Scientist: The target is a DUF4926 domain-containing protein from Methylobacterium: MSVVAAFARSSPGSPAEIRELDLVRLAVPVRSDAGQDVPAGAVGTVVGIWAGGSGFEVEFSEPFEALATVRSREISDHQPFHG

The starting antibody Fv, numbered sequentially along each chain, is: VH: QVQLVQSGAEVKKPGASVKVSCKASGYTFEGQIIHWVRQAPGQGLEWMGRIIFDKGITKYAPRLQDRVTMTRDTSTSTVYMELSSLRSEDTAVYYCARLVYDDNRVTYVWGQGTTVTVSS VL: DVVMTQSPLSLPVTLGQPASISCKSSQSLLVFGIEERLNWFQQRPGQSPRRLIYKASNRFSGVPDRFSGSGSGTDFTLKISRVEAEDVGVYYCMQSLQTSRTFGQGTRLEIK

Folding the sequences together gives this model.
């Protein structure tokens, strides 16, 4: 399921409720598509959803830009997009 | 070392379109995110959008989204920004830019800029 | 869109004196209660912009320690403790809360 539109905040934050453009924070380090280490606690924007809502493409931008595939279990928190 | 080389200056009439290219000369494009920013003469910076190179996924500034299109050619390591229905206020220097993570340093690599002049 | 408003827009400063630039956002830039998505850029005459500060107060590598950022929520400040001739240029704040980045109008710093 893919969601492009901005949404009001739904029920308290299960990773299964994460939608495109939401911010997510990593629970654990992940490796970016370009081979960079993205540390735990890093915040990124969801730019793609796959695996029925349990896998995400995430764009990180601070302090460096990275793109990574992130699983729902690797996410500690999320913040809904407010357009 | 990664360099971003942009296409040359353009002079256009109102109502025309312009397509600016930005070519990376480095060896790795995996995971790259390329931004476009413009600067009108004597004015500030305006973010236009970005493209995720590997996926072709774009996001545009809301003010420009009806007129801007960003594309890429993976075979030539090139991104393009096309702006249609040009007006005189689109006269600006257009920059492509990316963040490079190299040797544990984060740096912005900017193209040299492409001057687009829209005049009747 | 998140609107970024800078003041002053023109800042003449005596060499060796401090400078202070204000940036205000139309909405809070605080993420997860822990970090501010506010950046500062410098553009020297004839050059491409250079990122100075990220997360409101963190200097990029190679940025002199006379540059410091502070602030939270919607109100942010860039300070230069002792202005040098090479600091002439235009300074921009930029929010990175949203993928659709927005810049402030710029503050032109000049030596008087």
């Amino acid at each position: 399921m893919s969601v492009v539109a901005a949404f009001a905040r739904s029920s308290p934050g299960s990773p299964a409720e994460i939608r495109e453009l939401d911010l997510v924070r990593l629970a654990v380090p992940v490796r970016s598509d370009a081979g960079q280490d993205v540390p735990a606690g890093a915040v990124g924007t969801v730019v793609g959803i796959w695996a029925g809502g349990s896998g995400f493409e995430v764009e990180f931008s601070e302090p460096f830009e990275a793109l990574a595939t992130v699983r729902s279990r690797e996410i500690s928190d999320h913040q809904p997009f407010h357009g | 070392q990664v360099q971003l080389v942009q296409s040359g200056a353009e002079v256009k009439k109102p109502g025309a379109s312009v397509k600016v290219s930005c070519k990376a000369s480095g060896y790795t494009f995996e995971g790259q995110i390329i931004h476009w920013v413009r600067q009108a003469p004597g004015q500030g910076l305006e973010w236009m959008g970005r493209i995720i190179f590997d996926k072709g996924i774009t996001k545009y500034a809301p003010r420009l989204q009806d007129r801007v299109t960003m594309t890429r050619d993976t075979s030539t390591s090139t991104v393009y920004m096309e702006l249609s229905s040009l007006r005189s206020e689109d006269t600006a220097v257009y920059y492509c830019a990316r963040l490079v993570y190299d040797d544990n340093r984060v740096t912005y690599v900017w193209g040299q800029g492409t001057t687009v002049t829209v005049s009747s | 869109d998140v609107v970024m408003t800078q003041s002053p827009l023109s800042l003449p400063v005596t060499l060796g004196q401090p400078a202070s630039i204000s940036c205000k956002s139309s909405q809070s830039l605080l993420v997860f209660g822990i970090e501010e998505r506010l950046n500062w850029f410098q553009q020297r005459p004839g050059q491409s912009p250079r990122r100075l500060i990220y997360k409101a107060s963190n200097r990029f590598s190679g940025v002199p320690d006379r540059f410091s950022g502070s602030g939270s929520g919607t109100d942010f400040t860039l300070k230069i403790s002792r202005v040098e001739a090479e600091d002439v240029g235009v300074y921009y704040c930029m929010q990175s809360l949203q993928t659709s980045r927005t810049f402030g109008q710029g503050t032109r710093l000049e030596i008087k």

Colleague: All structures and effects of swaps here are computed predictions, not measurements.

Scientist: Does combining VL F32L, R37F and S96N improve binding?

Colleague: No, predicted binding is worse. Originally, VL F32 nestles among target L23 to R25, V43 and D77 to Q79, while VL R37 hydrogen-bonds to the target's V43 backbone and VL S96 to target E62. The variant cannot be placed reliably, so its contacts offer no explanation. The start remains our reference.

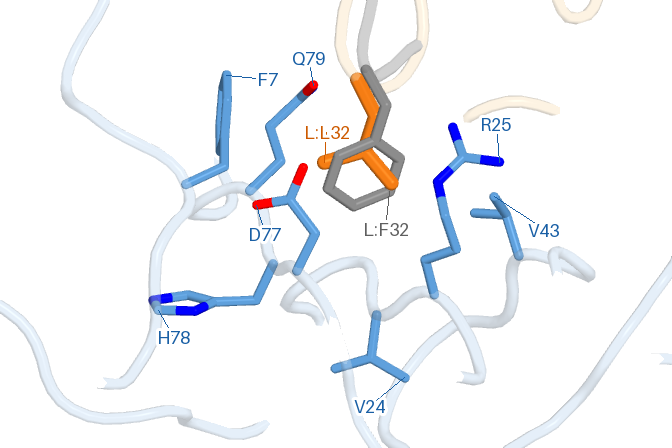
VL F32L near target R25, V43 and Q79, with the old side chain gray, the new one orange and target residues blue. Only one of the repeated predictions is pictured each time, with dashes for its possible hydrogen bonds; the description keeps to bonds found in a majority of the models.

Scientist: Following VL T99L, how does the binder compare with the reference?

Colleague: It is predicted to bind far better and becomes the reference. Threonine in this CDR-L3 position only grazes target T45 and E59, whereas leucine rests against T45. Its longer, nonpolar side chain probably fills space over the target's strands.

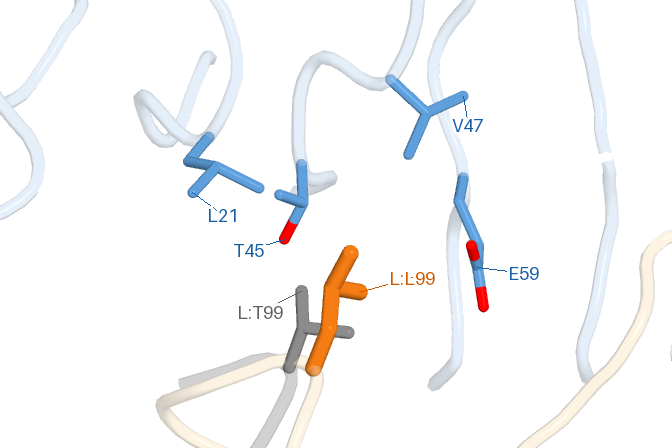
VL T99L near target T45, V47 and E59.

Scientist: Would VH I33F and V106F with VL Y54P bind better or worse?

Colleague: Better, by prediction, and all three carry forward. VH F33 keeps target E59 and E65 and adds A66, while VH F106 reaches target P63 as well as F64. VL P54 gives up the tyrosine's contact with target P63, and VH K55 gains a salt bridge to target D33. The larger rings may cover the surface better, but no swap is isolated.

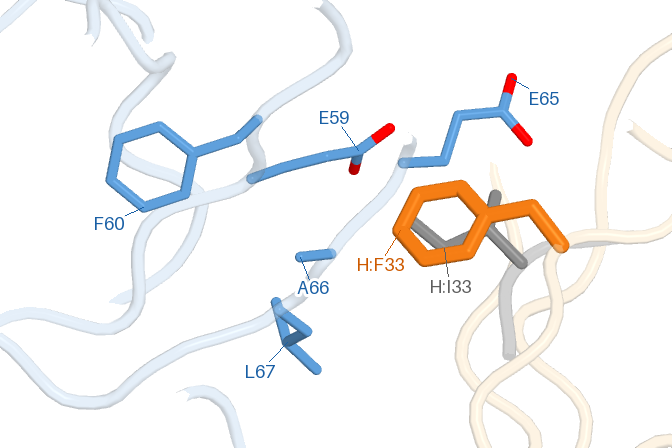
VH I33F near target E59, E65 and A66.

Scientist: Do VH I52W, VL R37H and VL Q98N strengthen binding?

Colleague: No, modelled binding is far worse. VH W52 adds contact with target D33, but VL H37 loses hydrogen bonds to target S61 and the V43 backbone, and VL N98 loses one to the target's H82 backbone. The shorter polar side chains may no longer reach their partners.

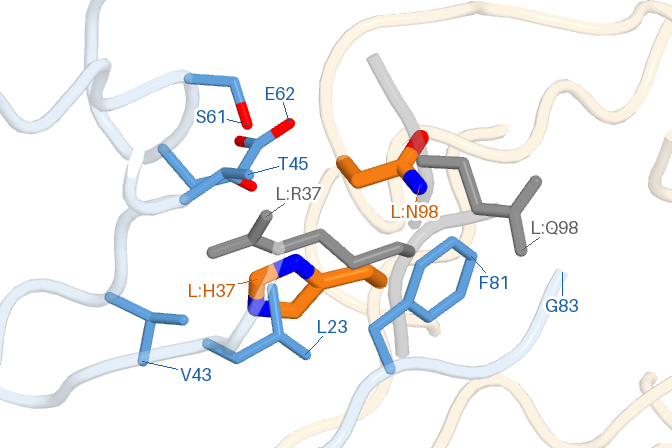
VL Q98N and R37H near target V43, S61 and F81.

Scientist: How does binding compare after VH V100T?

Colleague: It is predicted to be comparable, so the reference stays. Neither side chain holds a steady contact with the target, which may be why trading a methyl for a hydroxyl matters little.

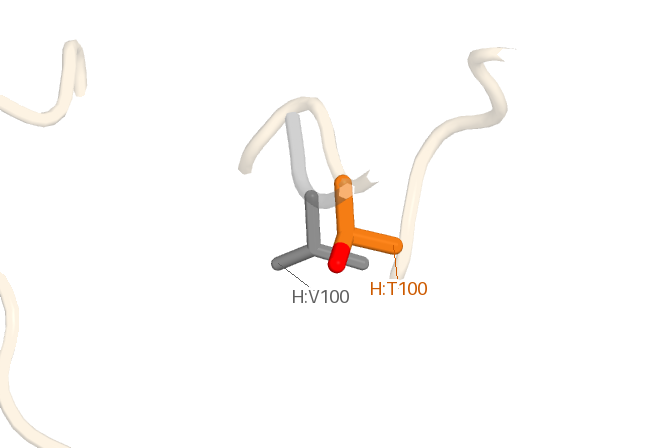
VH V100T, with no target residue close enough to draw.

Scientist: Would the VH H35D variant bind better or worse?

Colleague: Far worse, in the prediction. The histidine lies against target E65 and hydrogen-bonds to it. Aspartate removes that bond and puts a negative charge beside the glutamate, probably repelling it.

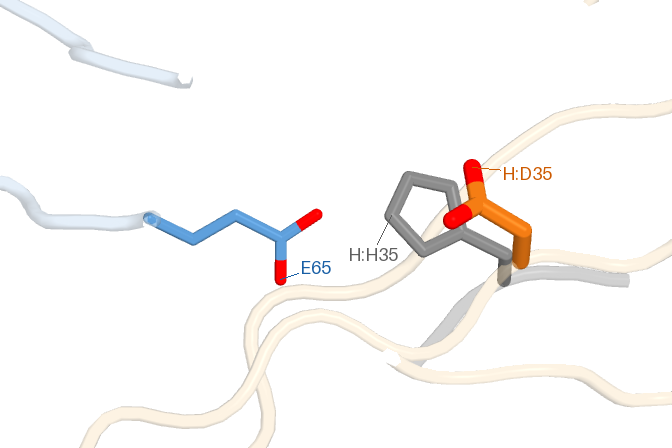
VH H35D near target E65.

Scientist: Does binding improve with VH H35T, L99Q and F106Y?

Colleague: No, computed binding stays about the same, and the reference stands. VH T35 lets go of target E65, but VH Q99 hydrogen-bonds to that residue's backbone, possibly compensating. VH Y106 keeps target F64 and loses P63. The histidine is therefore replaceable in this combination, which suggests that aspartate's charge is much of its problem.

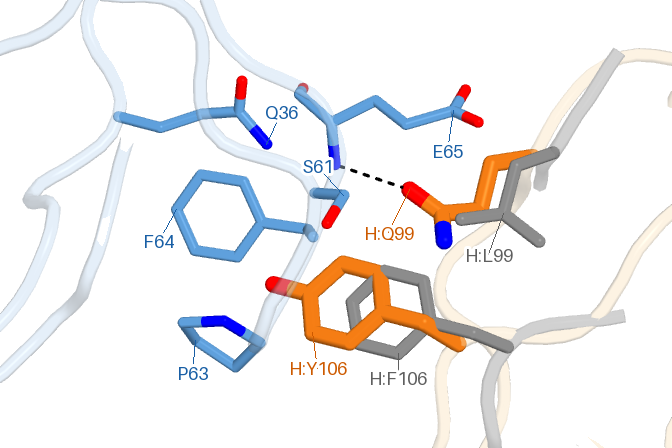
VH L99Q and F106Y near target P63, F64 and E65.

Scientist: Following VH Y101G and D102G, with VL P54Y, how does the binder compare?

Colleague: It is expected to bind better and becomes the reference. VH Y101 and D102 have no stable hold on the target. After the swaps, the VH G102 backbone hydrogen-bonds to target E62 and the P63 backbone, and the VH D103 backbone also bonds to target P63. Glycine's small size and flexibility may let CDR-H3 settle against this loop. VL R101 gains a salt bridge to target E65, and the restored VL Y54 skims target E62. The credit belongs to the swaps as a set.

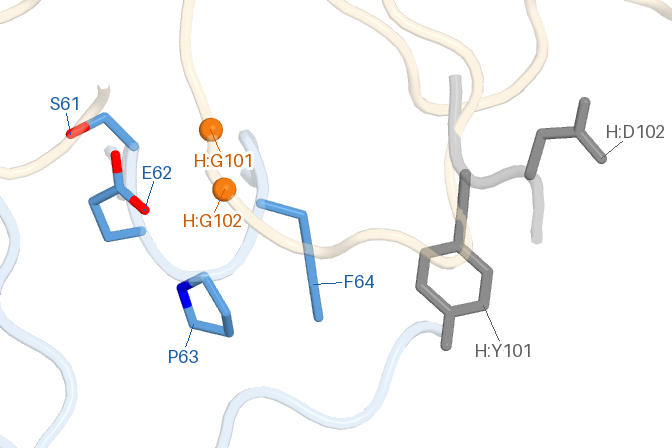
VH D102G and Y101G near target E62, P63 and F64, with the old binder laid onto the new pose.

Scientist: Does VH L99N make it bind better?

Colleague: No, predicted binding is worse. Asparagine touches target E65 where leucine has no lasting contact, but VH V100, D103 and F106 lose interactions with target P63 to E65. Disturbing CDR-H3 seems to outweigh the gains, which include a salt bridge from VL R51 to target E62.

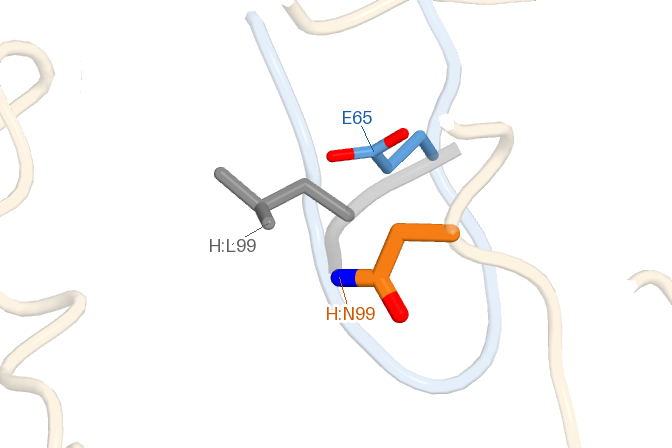
VH L99N near target E65.

Scientist: Would VH Y108W with VL R37Q and L99R bind better or worse?

Colleague: Far worse, as modelled. VL R99 forms a salt bridge with target E59, but VL Q37 loses the hydrogen bond to target S61, and VH G102 loses its backbone bonds. VH W108 only brushes target E65. An attractive new charge pair evidently need not offset losses elsewhere.

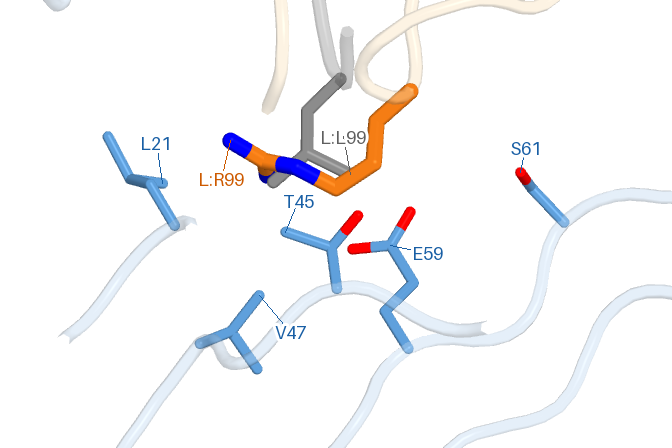
VL L99R near target T45, V47 and E59.

Scientist: How does the VL S96L variant compare with the reference?

Colleague: It is predicted to bind worse. Serine just grazes target S61, while leucine presses against target E62, and VH G102 loses its bonds to target E62 and P63. The extra bulk may displace CDR-H3.

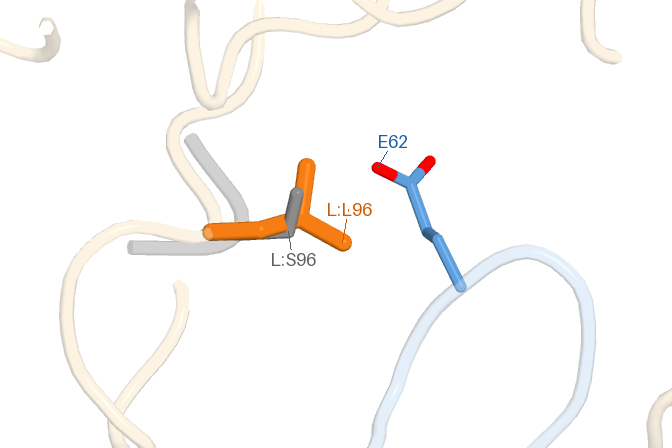
VL S96L near target E62.

Scientist: Would VH V100G bind better or worse?

Colleague: Neither: predicted binding is about the same, and valine stays. Glycine gives up most of the contact with target E65, while VL R37 regains its bond to the target's V43 backbone. This valine appears to contribute little.

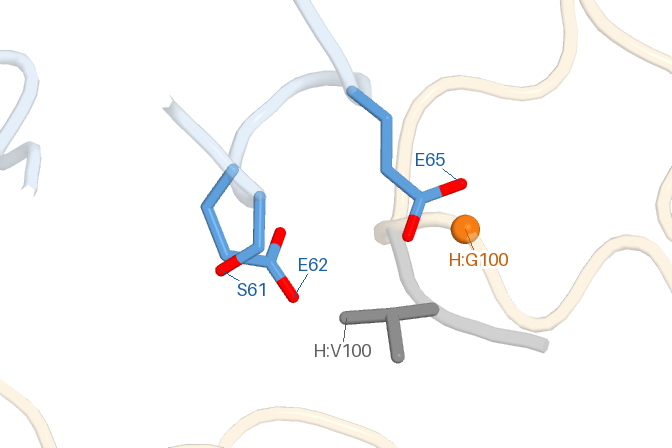
VH V100G near target S61, E62 and E65.

Scientist: Do VH F33L, VL Q27H and VL F32Y improve binding?

Colleague: No, computed binding is far worse. VH L33 keeps the same partners, but VL H27 loses the bond to the target's H82 backbone. VL Y32 hydrogen-bonds to target D77 while losing L23, V24, H78 and Q79. Its hydroxyl may fit this pocket poorly, though the other swaps could contribute.

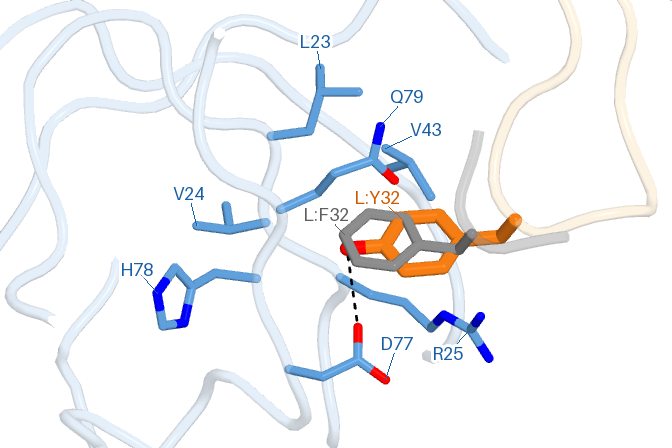
VL F32Y near target L23, R25 and D77.

Scientist: Following VH G102D with VL F32Y and L97I, how does binding compare?

Colleague: It is predicted to be far worse. VH D102 loses glycine's backbone bonds to target E62 and P63, and VL I97 loses only faint contacts. VL Y32 makes new hydrogen bonds to the target backbone, yet again loses target V24, while VL I34 again leaves target R25. Both regions could be responsible.

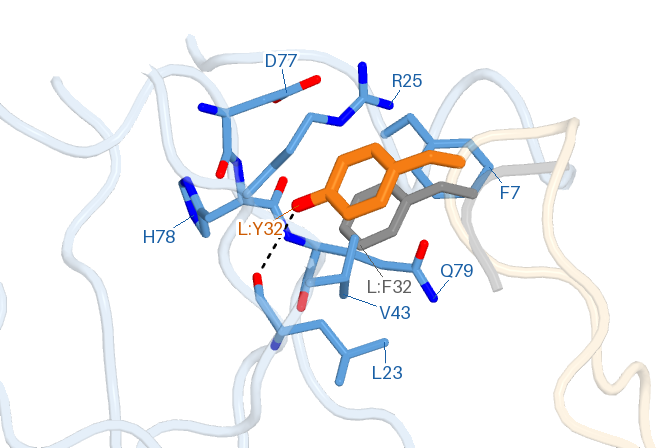
VL F32Y near target L23, D77, H78 and Q79.

Scientist: Would VH V100N and Y108R with VL R37Y bind better or worse?

Colleague: Worse, by prediction. VH N100 touches target S61 as well as E65, and VH R108 finds no steady partner. VL Y37 leans on target E62 instead of bonding to S61, and VH F106 leaves target F64. Those losses may explain the drop.

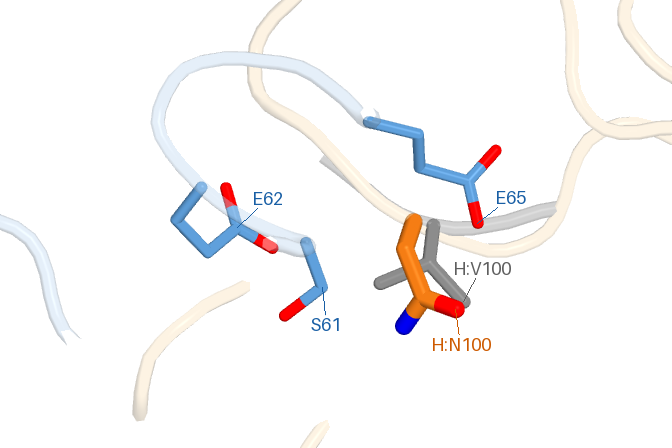
VH V100N near target S61, E62 and E65.

Scientist: Does VH F33I with VH F106A and VL L99N bind better?

Colleague: No, modelled binding is far worse. VH I33 loses target A66 and VL N99 loses target E59, although VH A106 still touches target F64. The binder shifts position, and VH G102 loses its bond to target E62. Reducing the nonpolar surface at these sites together probably loosens the fit.

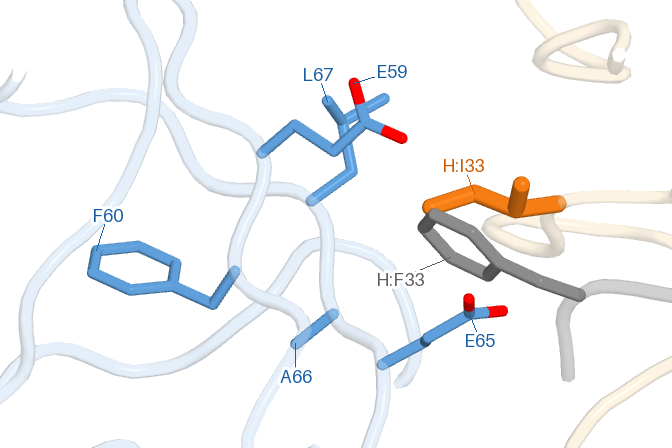
VH F33I near target E59, E65 and A66.

Scientist: Which design is best overall?

Colleague: The one carrying VH I33F, Y101G, D102G and V106F plus VL T99L, with VL Y54 restored. It has a confidently modelled interface and is predicted to bind far better than the start: VH: QVQLVQSGAEVKKPGASVKVSCKASGYTFEGQFIHWVRQAPGQGLEWMGRIIFDKGITKYAPRLQDRVTMTRDTSTSTVYMELSSLRSEDTAVYYCARLVGGDNRFTYVWGQGTTVTVSS VL: DVVMTQSPLSLPVTLGQPASISCKSSQSLLVFGIEERLNWFQQRPGQSPRRLIYKASNRFSGVPDRFSGSGSGTDFTLKISRVEAEDVGVYYCMQSLQLSRTFGQGTRLEIK

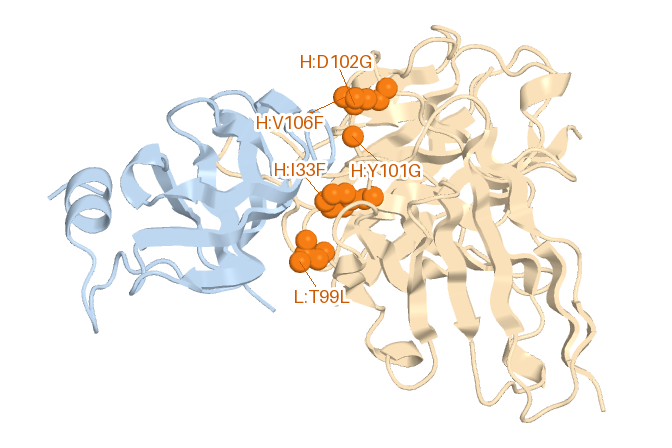
The final complex, with the target pale blue, the binder pale orange and side chains that differ from the start as orange spheres.

Scientist: What does this target want from a binder?

Colleague: The predictions favor leucine at VL 99 against target T45, the only gain traced to a single swap. With less certainty, because the swaps come in groups, they favor phenylalanine at VL 32 in the pocket around target V43, at VH 33 over target E59, E65 and A66, and at VH 106 on target F64. They likewise favor glycines at VH 101 and 102 beside target E62 and P63, and long polar side chains, VL R37 and Q98, reaching target S61 and H82.

Beside target E65, they favor a hydrogen-bonding partner such as VH H35 and strongly disfavor aspartate there. They also argue against leucine's bulk at VL 96, asparagine at VH 99, and new contacts that come at the cost of CDR-H3's backbone bonds to the target loop.